The target was a bacterial transcriptional regulator.

Target sequence: MNKNDKLRACYQHCCLKYISNSFMTNQSLRERFRIPVKNAAVISRIIKETITEGLIKELDDKNRSRKFTKYIPYWA

Starting binder: SDADELRRLLRRERRLFDAINDIIANRPAAGDVTPEAADDLRRTYAEQLQAEEEIRQFLAKHPDPELARIYRESQQ

A model of the two together, with the target as the first chain:
């Protein structure tokens, strides 16, 4: 997949989680792409780029831990 | 040939990826996903996951450097 395809796949996963009454997290996206935990930085970069492109956003909550950050589509 | 079969599987996966993008892009501007679009997304996404699994199984069954190269190029 090229870079745009990776961002779109992240967005697709985020949308699916949201319509299933759940939320995307770093872990759920890593599991979706079948990426080993040792390469978790790849997932973090994809998420940050997808936010920068305006496709997804962080769910507003009081928890400051990045490990538990929930993501939802921009239109949510 | 094994290469032709792999290319067929990759084309199917690409078509499903693009179809999901179209479903998401056609959502109403107001932001909510209709029940029909949600069902269509769930169904098409399940097909994409199956297509990815078929590719993984094919590559595992045919450990050929040429097939590995074809797969890597498709992911760029």

Nothing here was measured: every structure and every change in binding is a prediction.

## Ala3 to proline

The first mutant had proline in place of Ala3, a residue near the start of the binder's first helix with no lasting target contact. Computed binding went up sharply, and this became the baseline. Proline made no steady contact either, although binder Tyr45 now lay against target Gln12. Proline often suits a helix's first turn and may have steadied it, but the contacts hardly explained so large a gain.

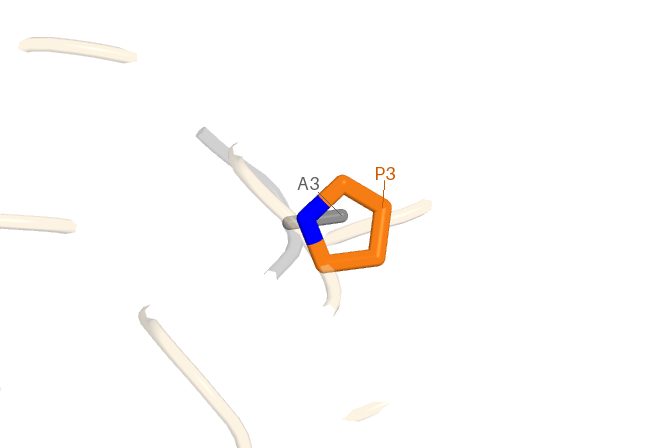
Proline (orange) in place of Ala3 (gray), with no target residue (blue in other close-ups) near enough to draw. Only one of the repeated predictions is pictured each time, with dashes for its possible hydrogen bonds; a bond that most other predictions lack is treated as absent in the text.

## Arg56 to glutamine

Glutamine went in place of Arg56, which reached from the binder's second helix to rest against target Arg34 despite their like charges. Computed binding went down steeply. Glutamine had no steady partner, and binder Tyr45 left target Gln12. Arginine's long reach and flat head probably outweighed the repulsion.

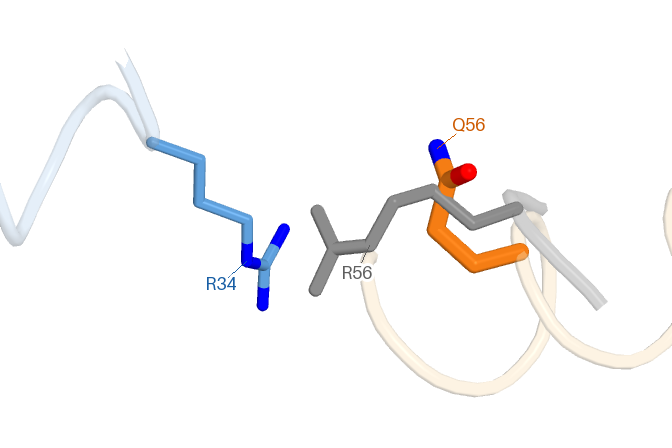
Glutamine in place of Arg56, with target Arg34.

## Asn21 to glycine

Next came glycine in place of Asn21, a first-helix residue hydrogen-bonded to target Gln12. Computed binding went up, and the mutation was kept. Glycine only grazed Gln12, but binder Asp18 gained a salt bridge to target Arg8, binder Arg14 drew near that same arginine, and binder Gln48 hydrogen-bonded to target Arg32. Removing the side chain may have let the helices settle more favorably.

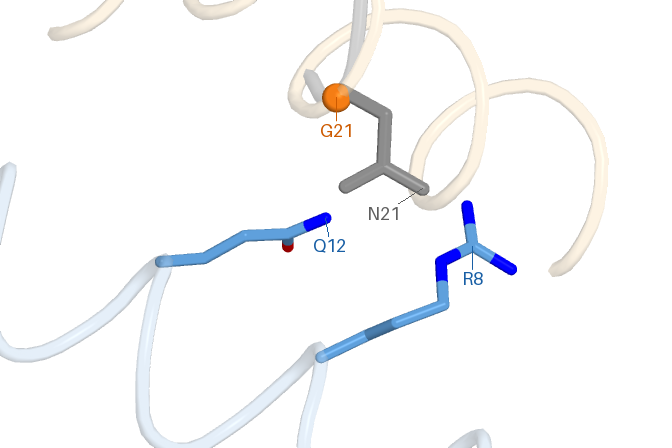
Glycine in place of Asn21, with target Arg8 and Gln12.

## Ile20 to valine

This mutant carried valine in place of Ile20, which leaned from the first helix onto target Gln12. Computed binding stayed about level, so the baseline kept isoleucine. Valine made the same contact, suggesting that the extra carbon added little.

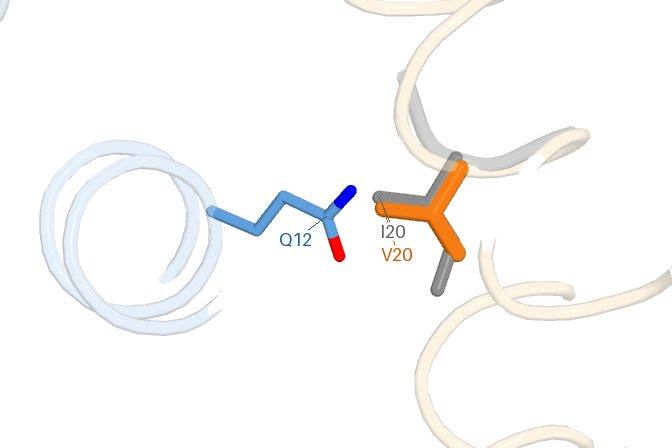
Valine in place of Ile20, with target Gln12.

## Arg27 to asparagine

Near the end of the binder's first helix, Arg27 hydrogen-bonded to target Tyr74 and lay against target Trp75. With asparagine in its place, computed binding went down. Both contacts disappeared, and binder Val33 also left Trp75. Asparagine was probably too short to reach this aromatic loop.

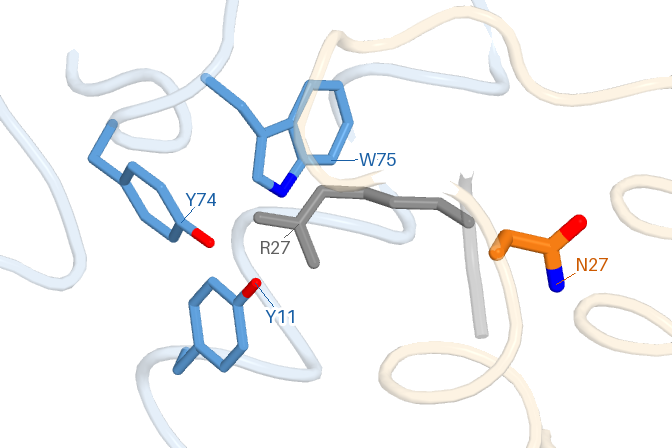
Asparagine in place of Arg27, with target Tyr11, Tyr74 and Trp75.

## Leu49 to tryptophan

Tryptophan was tried in place of Leu49, a second-helix residue resting on target Arg32. Computed binding went down. The ring touched both Arg32 and Arg34 of the target, and new polar contacts formed nearby, but binder Phe17 lost its packing against target Gln12. The added bulk may have bought those contacts at the expense of the central fit.

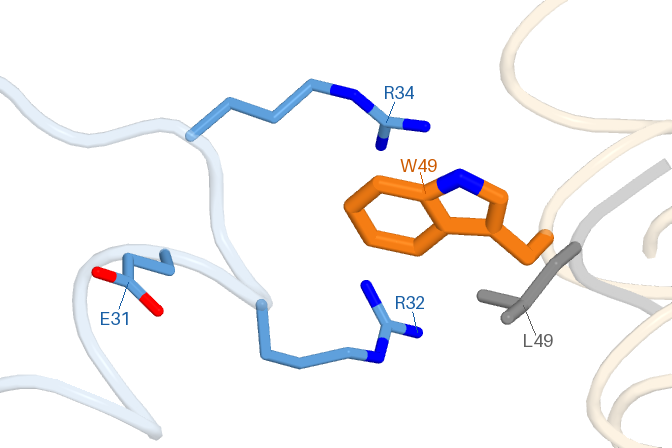
Tryptophan in place of Leu49, with target Glu31, Arg32 and Arg34.

## Ile20 to asparagine

Asparagine in place of Ile20 put a polar group where the binder had presented hydrocarbon to target Gln12. Computed binding went down a long way. Asparagine scarcely met Gln12, while binder Val33 and Gln48 lost target Ile19 and Arg32, respectively. Since valine had been tolerated, the position seemed to need a compact hydrophobic side chain.

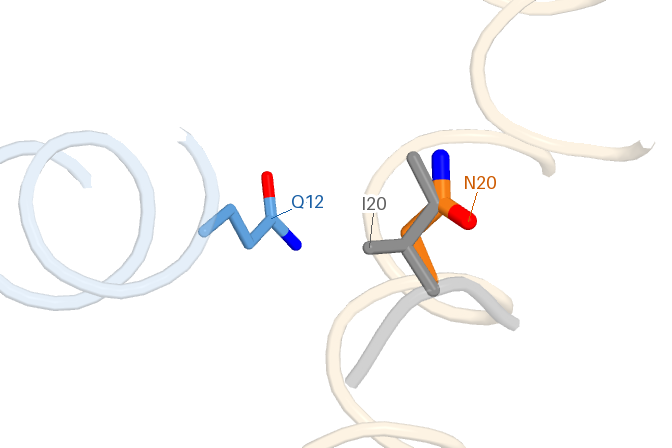
Asparagine in place of Ile20, with target Gln12.

## Arg27 to aspartate

Aspartate in place of Arg27 reversed the charge of the binder residue touching target Tyr74 and Trp75. Computed binding went down. As with asparagine, these contacts vanished, along with that between binder Val33 and Trp75. The similar results pointed to the loss of arginine more than to the new negative charge.

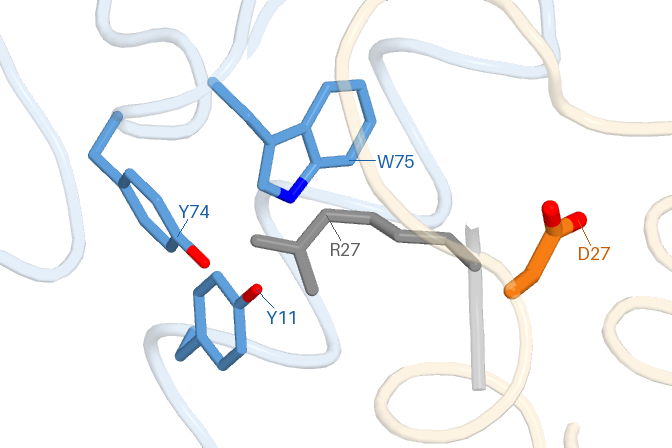
Aspartate in place of Arg27, with target Tyr11, Tyr74 and Trp75.

## Phe17 to histidine

The next mutation was histidine in place of Phe17. This first-helix residue covered target Asp5, Arg8, Ala9 and Gln12, and its backbone hydrogen-bonded to Gln12. Computed binding went down sharply, and the binder could no longer be placed reliably on the target. A smaller, more polar ring presumably could not supply the same broad packing.

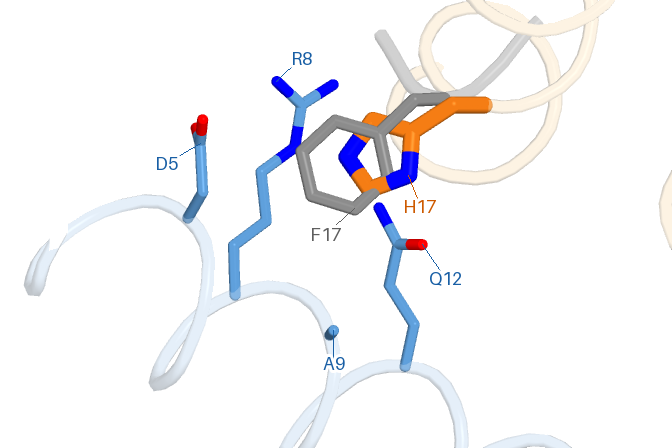
Histidine in place of Phe17, with target Asp5, Arg8, Ala9 and Gln12.

## Arg14 to proline

Midway along the binder's first helix, Arg14 formed a salt bridge with target Asp5 and sat near target Arg8. With proline in its place, computed binding went down heavily. The bridge was gone, proline only brushed Arg8, and binder Gln75 lost its backbone hydrogen bonds to target Met1 and Asn2, though a few contacts appeared elsewhere. Besides removing the charge, proline probably distorted the helix.

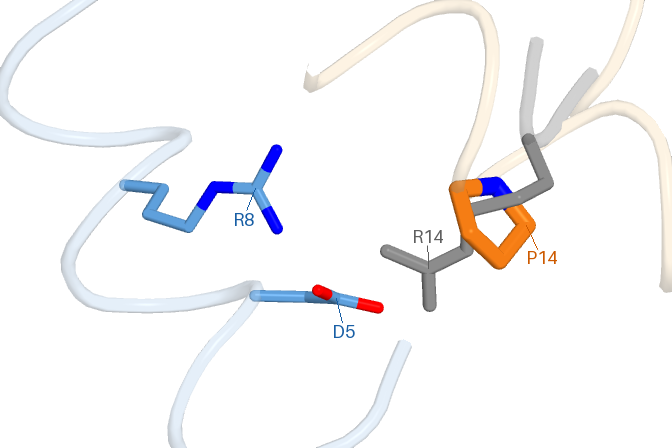
Proline in place of Arg14, with target Asp5 and Arg8.

## Tyr45 to leucine

Leucine went in place of Tyr45, which extended from the second helix across target Gln12, His13, Leu16 and Arg32 and hydrogen-bonded to that arginine. Computed binding went far down. No dependable arrangement of the complex emerged, so new contacts could not be read. Leucine lacks both the ring and the hydroxyl, and either loss may have mattered.

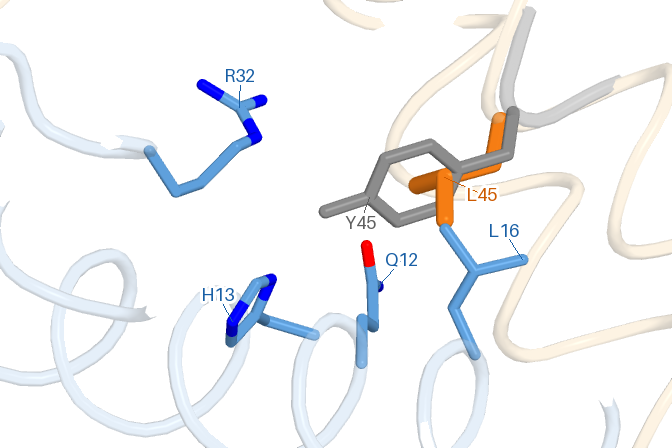
Leucine in place of Tyr45, overlaid on the earlier design's pose, with target Gln12, His13, Leu16 and Arg32.

## Leu41 to isoleucine

This mutant had isoleucine in place of Leu41, a second-helix residue nestled against target Ile19. Computed binding went down. The contacts were unchanged and offered no explanation, though branching nearer the backbone may have suited the helix less well.

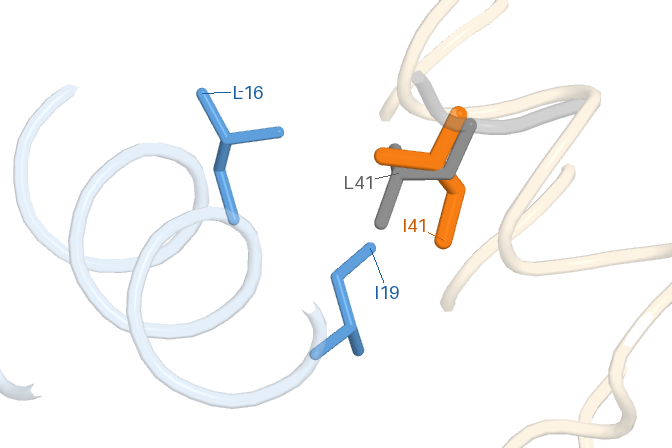
Isoleucine in place of Leu41, with target Leu16 and Ile19.

## Pro28 to leucine

At the end of the first helix, leucine went in place of Pro28, which had no persistent target contact. Computed binding went up, making this the new baseline. Leucine settled against target Ile19 and Trp75, and binder Ala29 gained packing with Trp75 and binder Arg42 with Ile19. Meanwhile binder Arg27 gave up target Tyr74 and Trp75, and binder Val33 left Ile19. Better coverage of this hydrophobic patch apparently outweighed those losses.

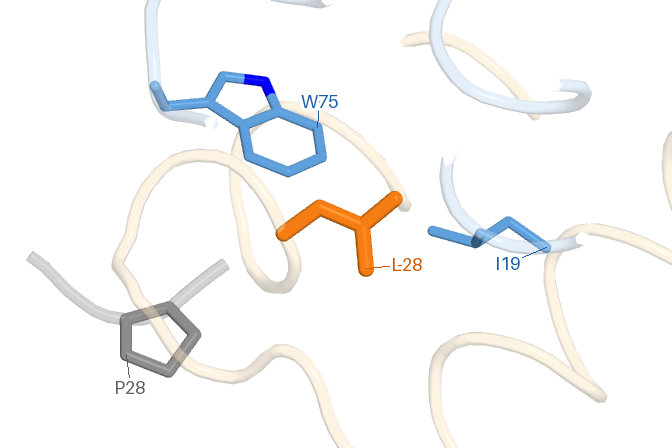
Leucine in place of Pro28, with target Ile19 and Trp75 and the old binder overlaid on the new pose.

## Ala29 to glutamate

Glutamate was tried in place of Ala29, the neighboring binder residue that now touched target Trp75. Computed binding hardly moved, and the baseline stood. Glutamate instead hydrogen-bonded to target Tyr11 and lay against target Tyr74, while binder Gln48 lost its bond to target Arg32. The gains and losses may simply have cancelled.

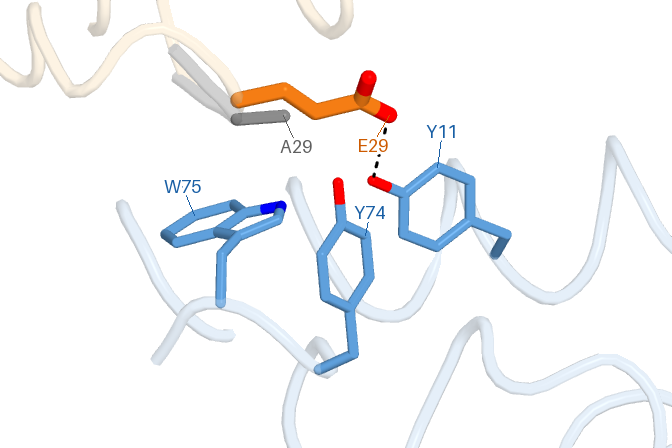
Glutamate in place of Ala29, with target Tyr11, Tyr74 and Trp75.

## Leu28 to lysine

Lysine in place of Leu28 brought a charge to the binder position covering target Ile19 and Trp75. Computed binding went down steeply. Lysine held neither residue. Binder Arg27 returned to Trp75, but binder Ala29 left it, and target Ile19 lost its packing with binder Ala38 and its backbone hydrogen bond with binder Arg42. Burying a charge on this patch was probably too costly.

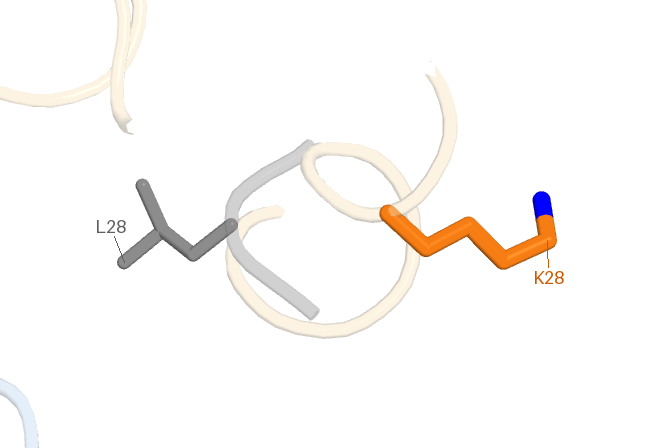
Lysine in place of Leu28, with the old binder overlaid on the new pose and no target residue near enough to draw.

## Asp18 to glutamine

On the binder's first helix, Asp18 formed a salt bridge with target Arg8. Glutamine in its place left computed binding essentially unchanged and was not kept. It only skimmed Arg8, so the bridge seemed to contribute little, perhaps because water competed for both charges.

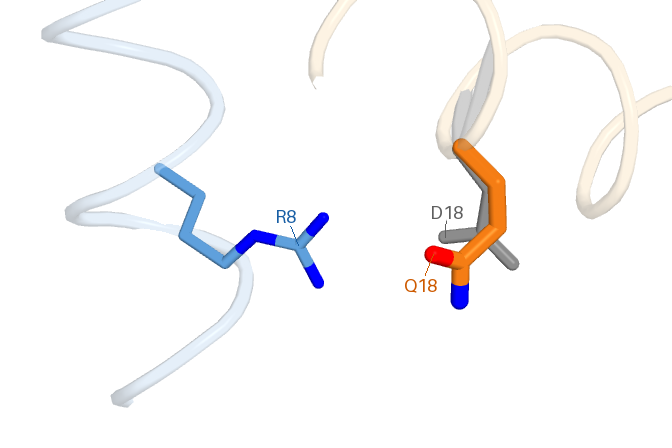
Glutamine in place of Asp18, with target Arg8.

## Ile20 to valine, with Leu28

Valine was again put in place of Ile20, which still rested on target Gln12 in a baseline now carrying Leu28. Computed binding held roughly steady, and isoleucine stayed. Valine preserved the contact, although binder Tyr45 lost its packing against target Arg32. The two branched side chains again looked interchangeable.

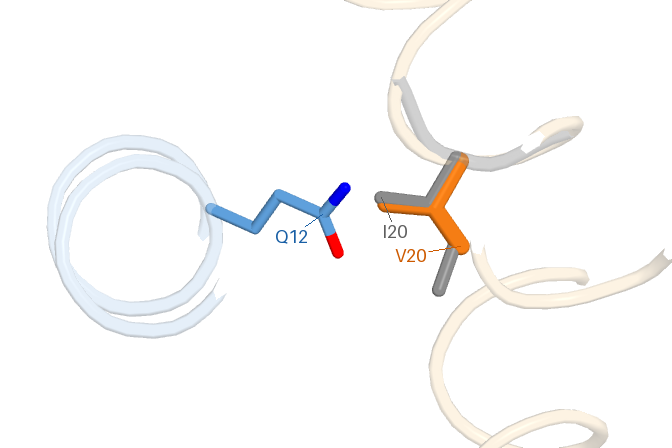
Valine in place of Ile20, with target Gln12.

## Ala29 to threonine

Threonine went in place of Ala29, at the tip of the first helix against target Trp75. There was no clear change in computed binding, so alanine remained. Threonine touched Trp75 as well. Taken with the glutamate mutant, this suggested an edge position with room to spare.

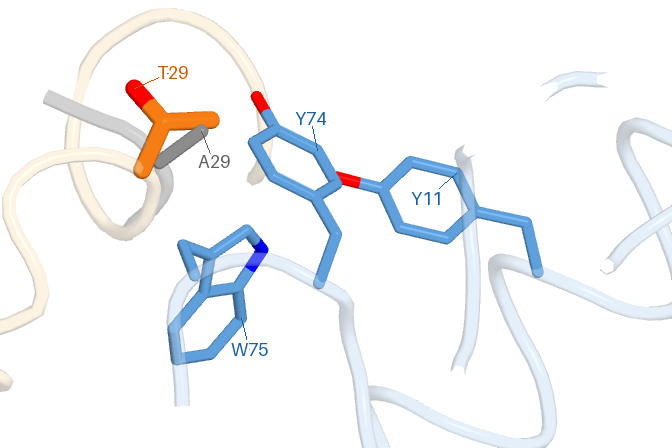
Threonine in place of Ala29, with target Tyr11, Tyr74 and Trp75.

## Ile20 to histidine

Histidine in place of Ile20 introduced a polar ring where the first helix met target Gln12. Computed binding went down sharply. Histidine made no lasting target contact, binder Tyr45 came off Gln12, and binder Arg42 lost its hold on target Ile19. As with asparagine, losing a compact hydrophobic residue here seemed to unsettle the second helix too.

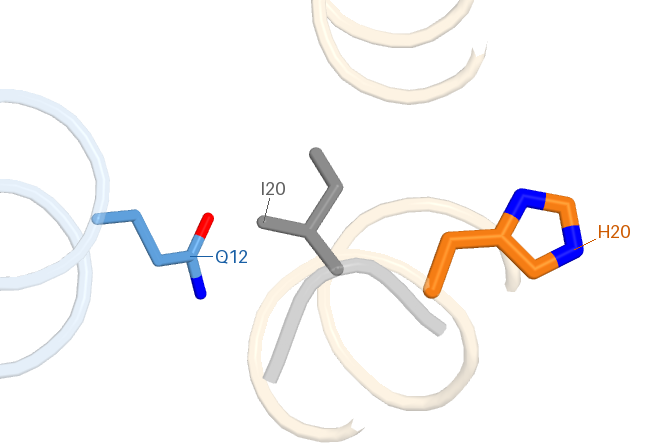
Histidine in place of Ile20, with target Gln12.

## What this target wants from a binder

The best design carried proline in place of Ala3, glycine in place of Asn21 and leucine in place of Pro28. Its computed binding was far above that of the starting binder, and its interface was predicted with confidence.

Final binder: SDPDELRRLLRRERRLFDAIGDIIANRLAAGDVTPEAADDLRRTYAEQLQAEEEIRQFLAKHPDPELARIYRESQQ

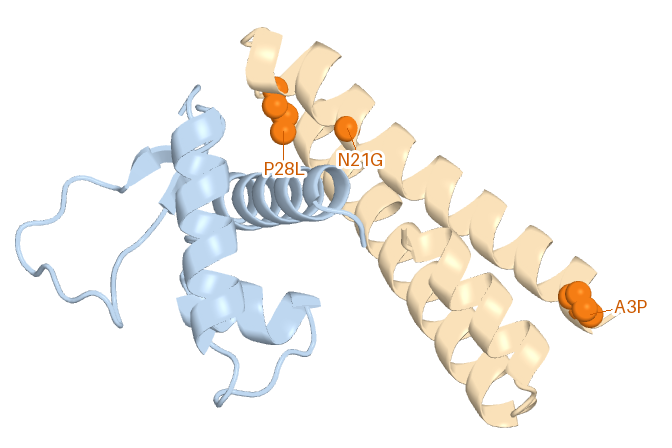
The final complex, with the target pale blue, the binder pale orange and the side chains that differ from the start as orange spheres.

The predictions favored two aromatic anchors on the binder: phenylalanine at 17, over target Asp5, Arg8, Ala9 and Gln12, and tyrosine at 45, spanning target Gln12, His13, Leu16 and Arg32. Around them they favored aliphatic side chains, with isoleucine or valine at 20 against target Gln12, leucine at 28 over target Ile19 and Trp75, leucine at 41 against Ile19, and leucine at 49 against Arg32.

They also favored proline at binder position 3, glycine over asparagine at 21, and arginine at 56 and 14, although 14 was compared only with proline. Arginine at 27 was preferred before Leu28 took over the contact with target Trp75. Binder positions 18 and 29 tolerated the changes tried.

The changes to avoid in the binder, by these predictions, were polar residues at 17 and 20, lysine at 28, loss of the tyrosine at 45, isoleucine at 41, a bulky ring at 49, and proline in the middle of the first helix.